Interviewer: The site centres on a loop proline, next to an isoleucine and facing the side of a helix. It belongs to a VOC domain-containing protein from Deinococcus.

The target sequence is: MSDAARIGTVIVLTRDVKASRAFYADLLGLPVLSDEFGMVTLDAGVPLLLHPAETPQASRGSVNLQFTVPDVDDLTRRIAQAGLTILTPPRDMEYGVREAEVLDPDGHAVFLAQPL

The starting minibinder, 93 residues long, is: SPPLTTAYIEIEKPEGEEDEEEEIEFEHTNDSDKDLDKVEQLLIKFDDEWVLTPFKKDKQKGGDIIYDSDSLEIKLIKIKDNDITLRVKRKKQ

The two are predicted to dock like this:
Amino acid sequence: MSDAARIGTVIVLTRDVKASRAFYADLLGLPVLSDEFGMVTLDAGVPLLLHPAETPQASRGSVNLQFTVPDVDDLTRRIAQAGLTILTPPRDMEYGVREAEVLDPDGHAVFLAQPL
Amino acid sequence: SPPLTTAYIEIEKPEGEEDEEEEIEFEHTNDSDKDLDKVEQLLIKFDDEWVLTPFKKDKQKGGDIIYDSDSLEIKLIKIKDNDITLRVKRKKQ
Repeated sequence: MSDAARIGTVIVLTRDVKASRAFYADLLGLPVLSDEFGMVTLDAGVPLLLHPAETPQASRGSVNLQFTVPDVDDLTRRIAQAGLTILTPPRDMEYGVREAEVLDPDGHAVFLAQPL
Repeated sequence: SPPLTTAYIEIEKPEGEEDEEEEIEFEHTNDSDKDLDKVEQLLIKFDDEWVLTPFKKDKQKGGDIIYDSDSLEIKLIKIKDNDITLRVKRKKQ
């Protein structure tokens, strides 16, 4: 048995839990585990907690989430149609994925990677 | 850097254009959901190709090539009200 630490929960601070839920659950397709007390928890392989905050500081350039997605082109189209920012549209990368970079509703950078 | 106001334009090739190796050239008009006076870039999807290119209405004129690569040329034809007309040329491979 390993005594190593493990990621237990990833916490996304959000100014608008409903908008954040629309991004992570409706657009990215993460199953909702709970929606109570003004917080939403999603299944991202580990719990992803959408936690209300009045002035969240956006994560970018330091530590960012990368989601594996089945169709990055279709997802990027839907994100663009929802009025969210596409920083880098989908392209094939040397390391074997087709990848896009977007901003979530709070300006957190999120990578979307489709295995090639 | 702060997000730029982006108009999204999805372009489908004309019906009957099945030979991907041949050059095709056509015009596409998009009724923009964004106020083109405020747009700072275009995000354009044509088939499987994505283009993200700077665009400022007051800096552009008809005939300007707004994107040019080995495979694709996009030219601004005109803007009328909030409709943008682009000429799309997929180059011979």

Where do the two meet?

Designer: All structures and outcomes here are computed, with each predicted complex scored at its interface, and none is measured. That proline is the target's P89. The binder's strands cover it and the helix bearing R77, A80 and Q81, while the binder's N-terminal loop reaches T85 and L103.

Interviewer: Take binder changes S1->T, Y8->L and L52->W together.

Designer: The design ranks far lower, with no reliable pose. S1 only grazes the target's R60, but strand residues Y8 and L52 rest on the helix and P89 respectively. Losing a flat ring or adding bulk could each be responsible.

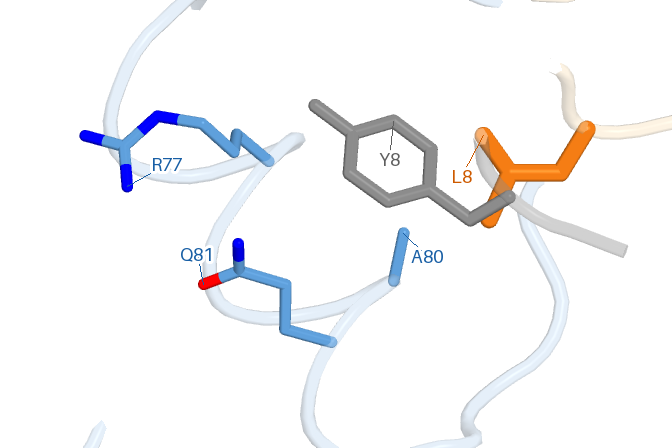
Y8->L beside target R77, A80 and Q81, with the old side chain gray, the new one orange and target residues blue. Throughout, dashed lines are the polar contacts of just the one model drawn; only those that persist from model to model count as bonds in the text.

Interviewer: What about P3->L, E21->D and H28->F?

Designer: Predicted affinity rises sharply, and this becomes the current lead. Binder positions 21 and 28 make no lasting target contact before or after. In the N-terminal loop, P3 lies against the target's T85 and L103, whereas leucine meets L103 and G107. The pose shifts, and binder L4 gains packing and backbone hydrogen bonds with T85, while L43 leaves I86 and D48 loses its bond to R98. A more flexible, hydrophobic loop may settle better, though no change is isolated.

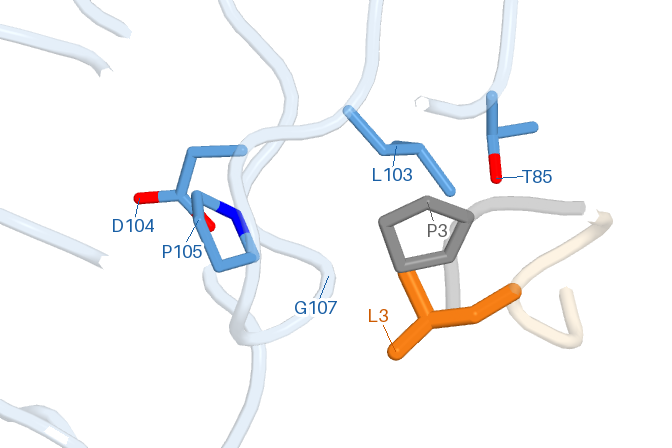
P3->L near target T85, L103 and G107, with the old binder overlaid on the new pose.

Interviewer: And S1->A, L4->F and E10->V on that lead?

Designer: It is far inferior by the score, and its placement is uncertain. In the lead, S1 hydrogen-bonds to the target's R60, L4 holds T85, and E10 brushes R77. Phenylalanine may fit the loop poorly, but the causes are entangled.

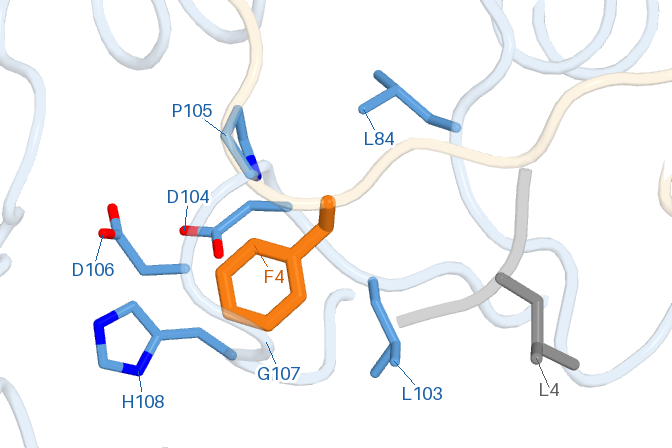
L4->F modelled on the earlier pose, near target L84, L103 and P105.

Interviewer: What does T6->Q do alone?

Designer: Predicted binding is essentially unchanged, so the lead stays. T6, on the binder's first strand, touches the target's A80 and hydrogen-bonds to the backbones of G83 and L84. The longer glutamine instead reaches T85 and I86, bonding to I86's backbone. In the shifted pose, binder E10 gains a bond to Q81 while L4 loses its bonds to T85, apparently an even trade.

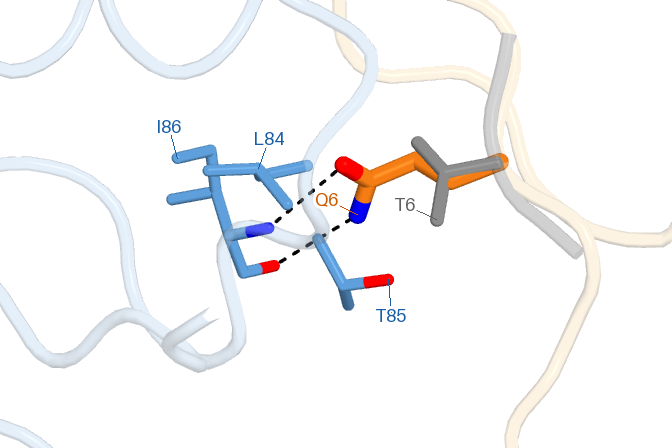
T6->Q beside target L84, T85 and I86, with the old binder overlaid on the new pose.

Interviewer: How about L52->F?

Designer: Predicted affinity falls steeply, and no dependable pose emerges. The binder's L52 nestles against the target's I86 and P89. Phenylalanine is also hydrophobic, so I infer a problem of shape, with a rigid ring fitting poorly where branched leucine sits well.

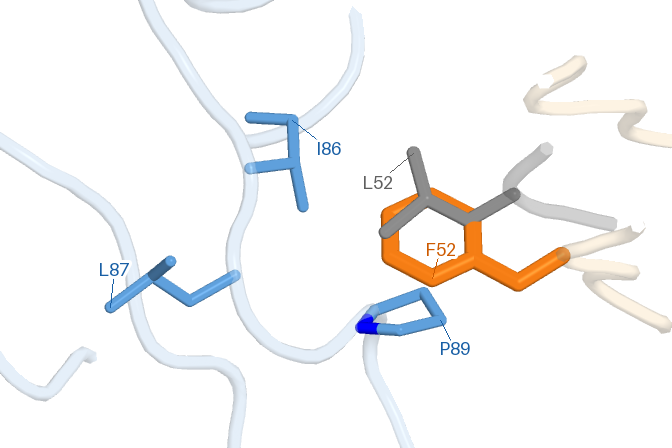
L52->F beside target I86, L87 and P89.

Interviewer: And Y67->T?

Designer: This ranks higher, and T67 joins the current lead. Neither residue at this position on the binder's fifth strand keeps contact with the target, and binder L4 even loses its backbone-to-backbone bond with T85. The contacts don't explain the gain.

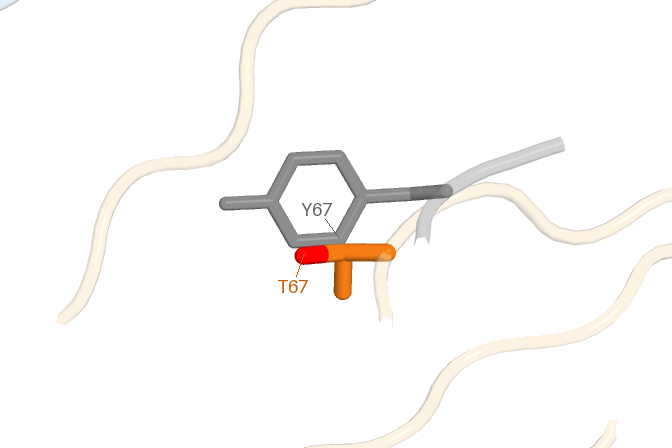
Y67->T, with no target residue close enough to draw.

Interviewer: Suppose we combine T6->S, E10->A and L52->F.

Designer: Predicted binding is greatly reduced, with no trustworthy pose. Serine drops the methyl of T6, which sits by the target's A80 and G83, and alanine removes a glancing contact with R77. L52->F is already damaging alone, so this says little about the other two.

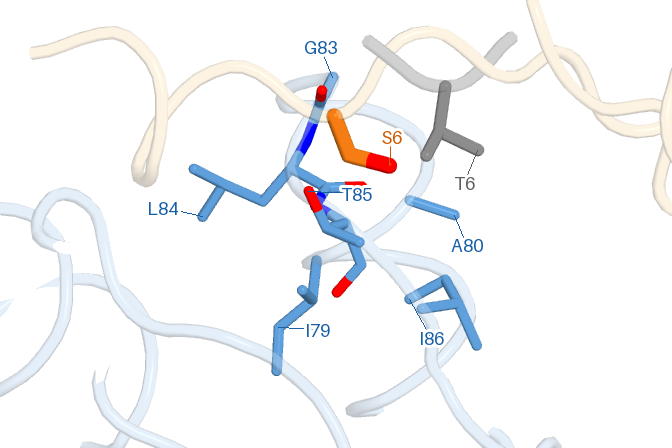
T6->S modelled on the earlier pose, near target A80, G83 and L84.

Interviewer: What happens with L3->K, K34->N and E40->K?

Designer: The design ranks much lower. Lysine at position 3 leaves the target's L103 and G107 for L84, and binder L4 lets go of T85. In another binder loop, K34 bonds to Q81's backbone and touches G83, but the shorter asparagine keeps neither contact. Position 40 stays clear of the target. Either lost attachment could matter.

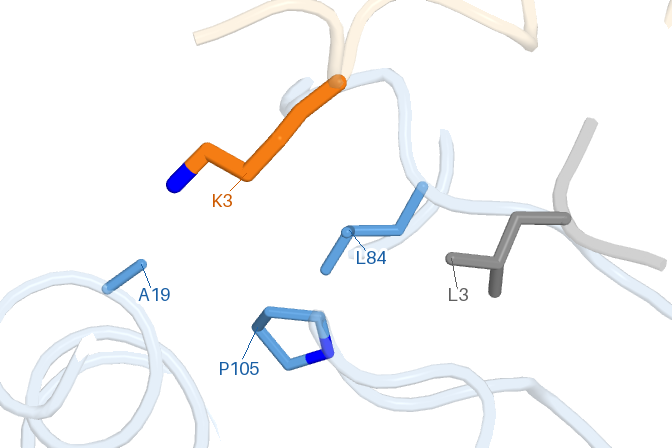
L3->K near target A19, L84 and P105, with the old binder overlaid on the new pose.

Interviewer: And L3->E by itself?

Designer: By the score, it is far inferior. Glutamate still touches the target's L103, but trades G107 for T85. The pose shifts, binder L4 loses its hold on T85, and binder D48 approaches the like-charged D73. A charge seems ill suited to the nonpolar spot by L103.

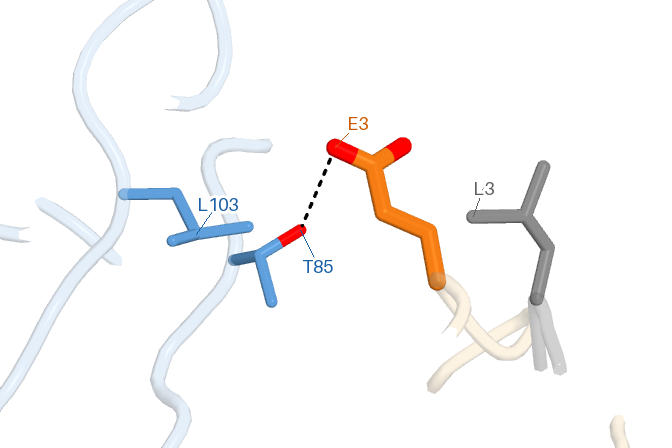
L3->E beside target T85 and L103, with the old binder overlaid on the new pose.

Interviewer: Consider L3->T, L4->G and L43->F.

Designer: Predicted affinity falls a long way, and the pose is unresolved. Both loop leucines shrink, probably weakening contact with the target's L103 and T85. Meanwhile L43, on the binder's third strand against A80 and P89, becomes a ring that may crowd them.

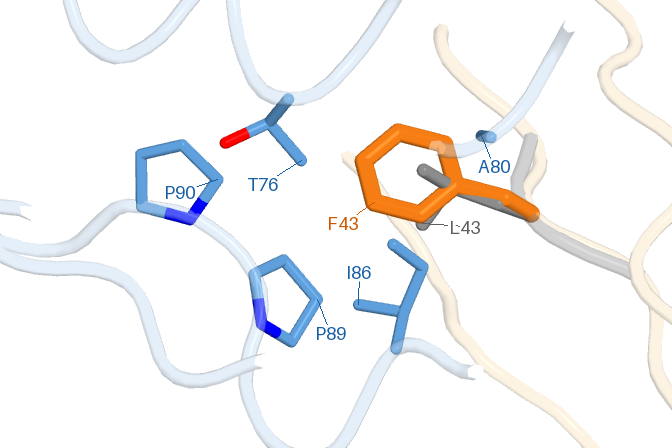
L43->F modelled on the earlier pose, near target A80, I86 and P89.

Interviewer: What of L4->M, Y8->N and L43->M?

Designer: This ranks far below the lead, without a credible pose. The methionines preserve hydrophobicity but lose leucine's branching against the target's T85, A80 and P89. Asparagine lacks the broad face that Y8 lays across R77, A80 and Q81. Any of these could contribute.

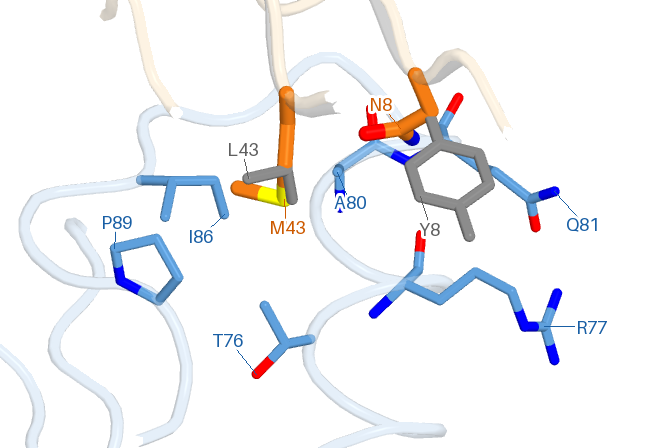
L43->M and Y8->N modelled on the earlier pose, near target R77, A80, Q81 and P89.

Interviewer: How do P2->G, L3->M and Q41->L fare?

Designer: Predicted binding is heavily reduced, and placement is unreliable. P2 only skims the target, though glycine could loosen the loop that sets position 3 on L103. Q41, on the binder's third strand, hydrogen-bonds to the backbone of the target's I86, which a leucine side chain cannot do.

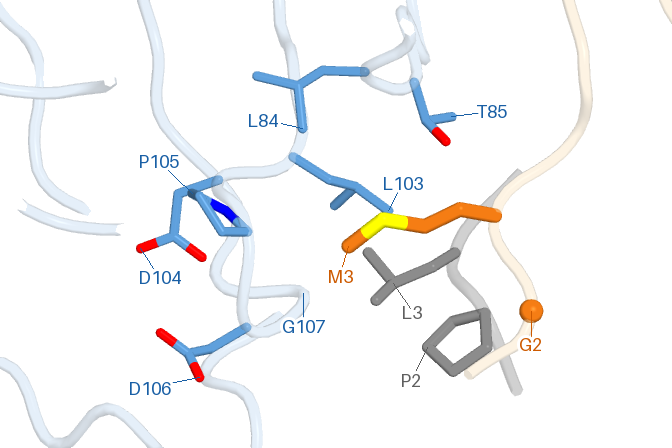
L3->M and P2->G near target T85, L103 and G107.

Interviewer: And L3->M on its own?

Designer: It ranks about level, so the lead keeps leucine. Methionine retains the target's L103 and G107 and adds D106, while binder S1 gains a backbone bond to R60 and L4 stops packing against T85. Another flexible hydrophobic residue seems acceptable here, which points to P2->G, Q41->L or the combination in the previous design.

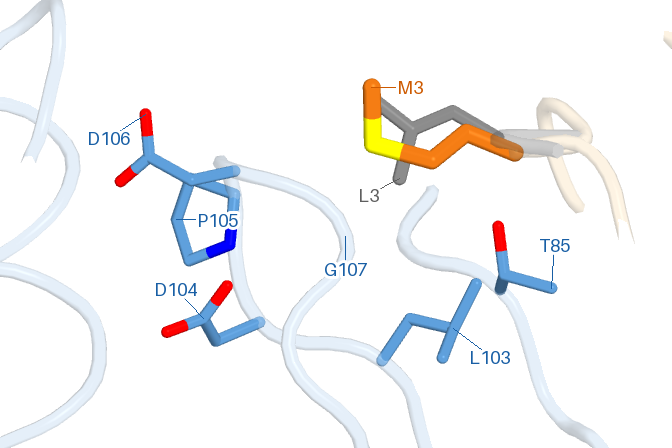
L3->M beside target L103, D106 and G107.

Interviewer: What about L4->W, Q41->W and W50->S?

Designer: The result is far inferior by the score, with no settled pose. W50, on the binder's fourth strand, spans the target's D73, T76, R77, P89 and P90 and hydrogen-bonds to D73. Serine cannot cover that surface. The new tryptophans also replace residues that hold T85 and I86, so the blame may be shared.

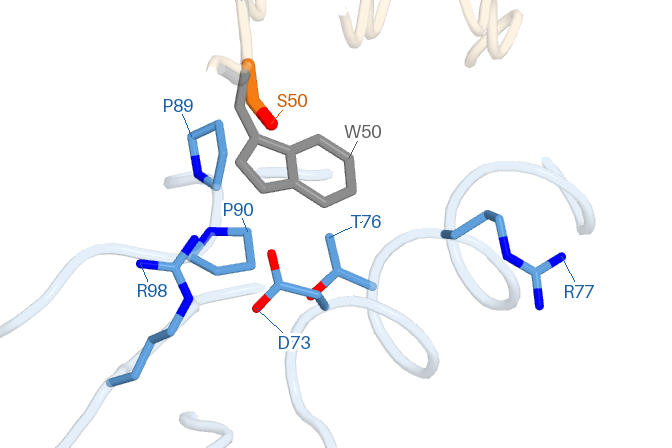
W50->S modelled on the earlier pose, near target D73, T76, R77, P89 and P90.

Interviewer: Take T6->E, L43->P and L52->F.

Designer: Predicted affinity falls drastically, and the binder has no clear placement. Glutamate brings charge near the target's backbone at G83 and L84, and proline may distort the strand facing A80 and P89. Still, L52->F could account for the result alone.

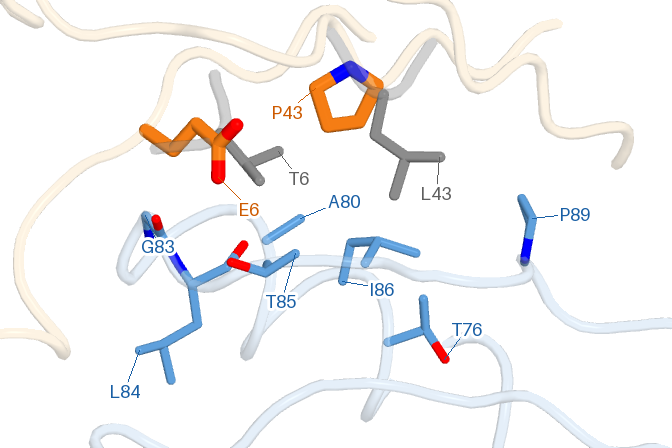
T6->E and L43->P modelled on the earlier pose, near target A80, G83, L84 and P89.

Interviewer: And Y8->N, E10->Q and K34->Q?

Designer: It ranks much lower, again lacking a reliable pose. All three binder residues face the target helix. Y8 loses its ring, E10 its charge near R77, and K34 the ammonium group that bonds to Q81's backbone. Their combined grip probably weakens.

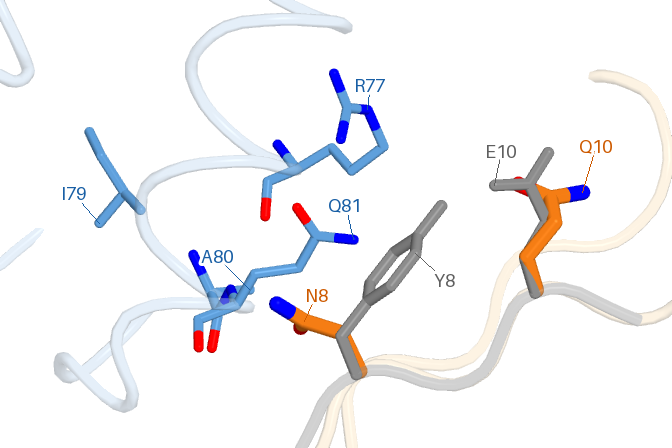
Y8->N and E10->Q modelled on the earlier pose, near target R77, A80 and Q81.

Interviewer: What does T6->N do?

Designer: Predicted binding is strongly reduced. Asparagine keeps the target's A80 and the bond to L84 but loses G83. Binder L3, L4 and Y8 also lose packing on G107, T85 and A80 respectively, despite new contacts from K45 to D73 and D48 to R98. Glutamine gives up G83 too, but its extra reach to T85 and I86 may compensate in a way asparagine cannot.

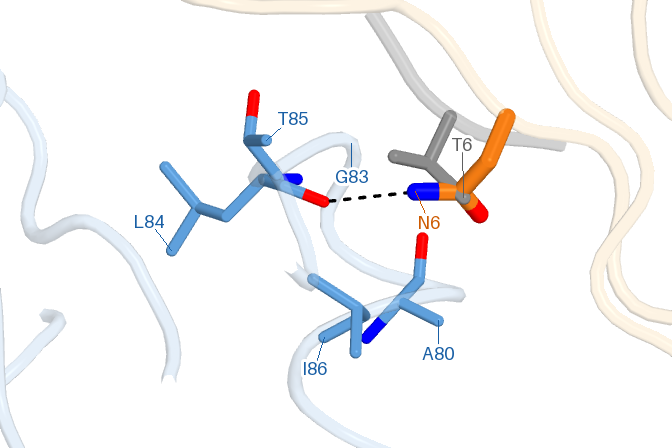
T6->N beside target A80, G83 and L84.

Interviewer: How about T5->I, Y8->F and L43->H?

Designer: This is far inferior by the score, and its pose is doubtful. Loop residue T5 only brushes the target's G83, and phenylalanine keeps Y8's ring against the helix, minus the hydroxyl. Histidine brings a polar ring to nonpolar A80 and P89, a plausible but unconfirmed cause.

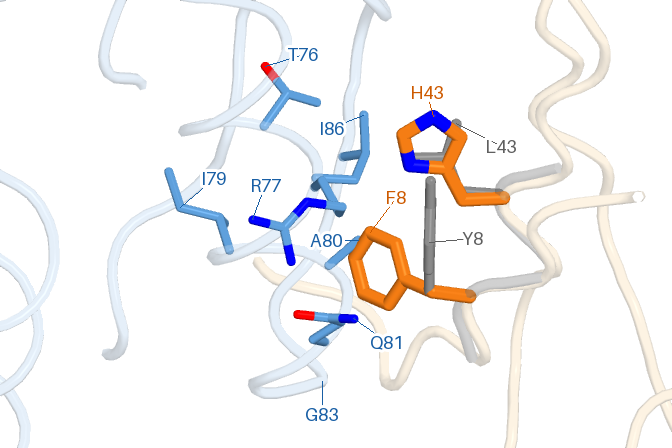
Y8->F and L43->H modelled on the earlier pose, near target R77, A80, Q81 and I86.

Interviewer: Which design comes out best overall?

Designer: The one carrying P3->L, E21->D, H28->F and Y67->T. It ranks far above the start, with a confidently predicted interface.

Its sequence is: SPLLTTAYIEIEKPEGEEDEDEEIEFEFTNDSDKDLDKVEQLLIKFDDEWVLTPFKKDKQKGGDIITDSDSLEIKLIKIKDNDITLRVKRKKQ

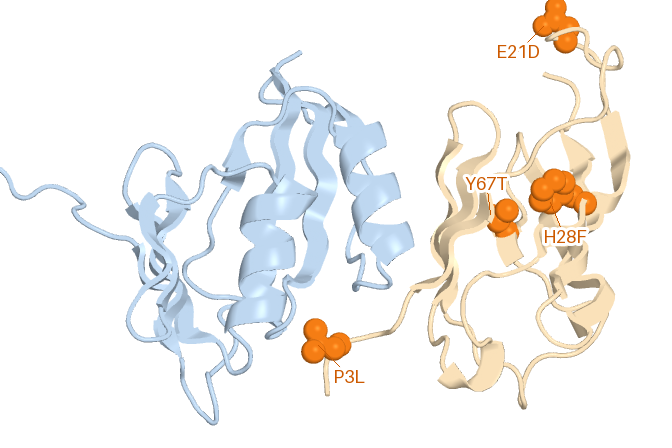
The final complex, with the target pale blue, the binder pale orange and the changed side chains as orange spheres.

Interviewer: So what does this target want from a binder?

Designer: The predictions favor hydrophobic cover around the target's P89, edged with hydrogen bonds to its backbone. On the binder, W50 supplies a large ring that also bonds to D73, Y8 lies along the helix, and leucines 43 and 52 cover A80, I86 and P89. L4 holds T85, while K34 and Q41 offer long polar side chains to the backbones of Q81 and I86. Apart from L52, these are only changed in groups, so their individual requirements are less certain.

Single changes favor leucine or methionine at position 3 against L103, threonine or glutamine at 6, leucine at 52 and, away from the interface, threonine over tyrosine at 67. They argue against glutamate at 3, asparagine at 6 and phenylalanine at 52. Grouped changes further suggest avoiding any charge at 3, aromatic bulk at 4, 43 or 52, and smaller side chains at 8 or 50.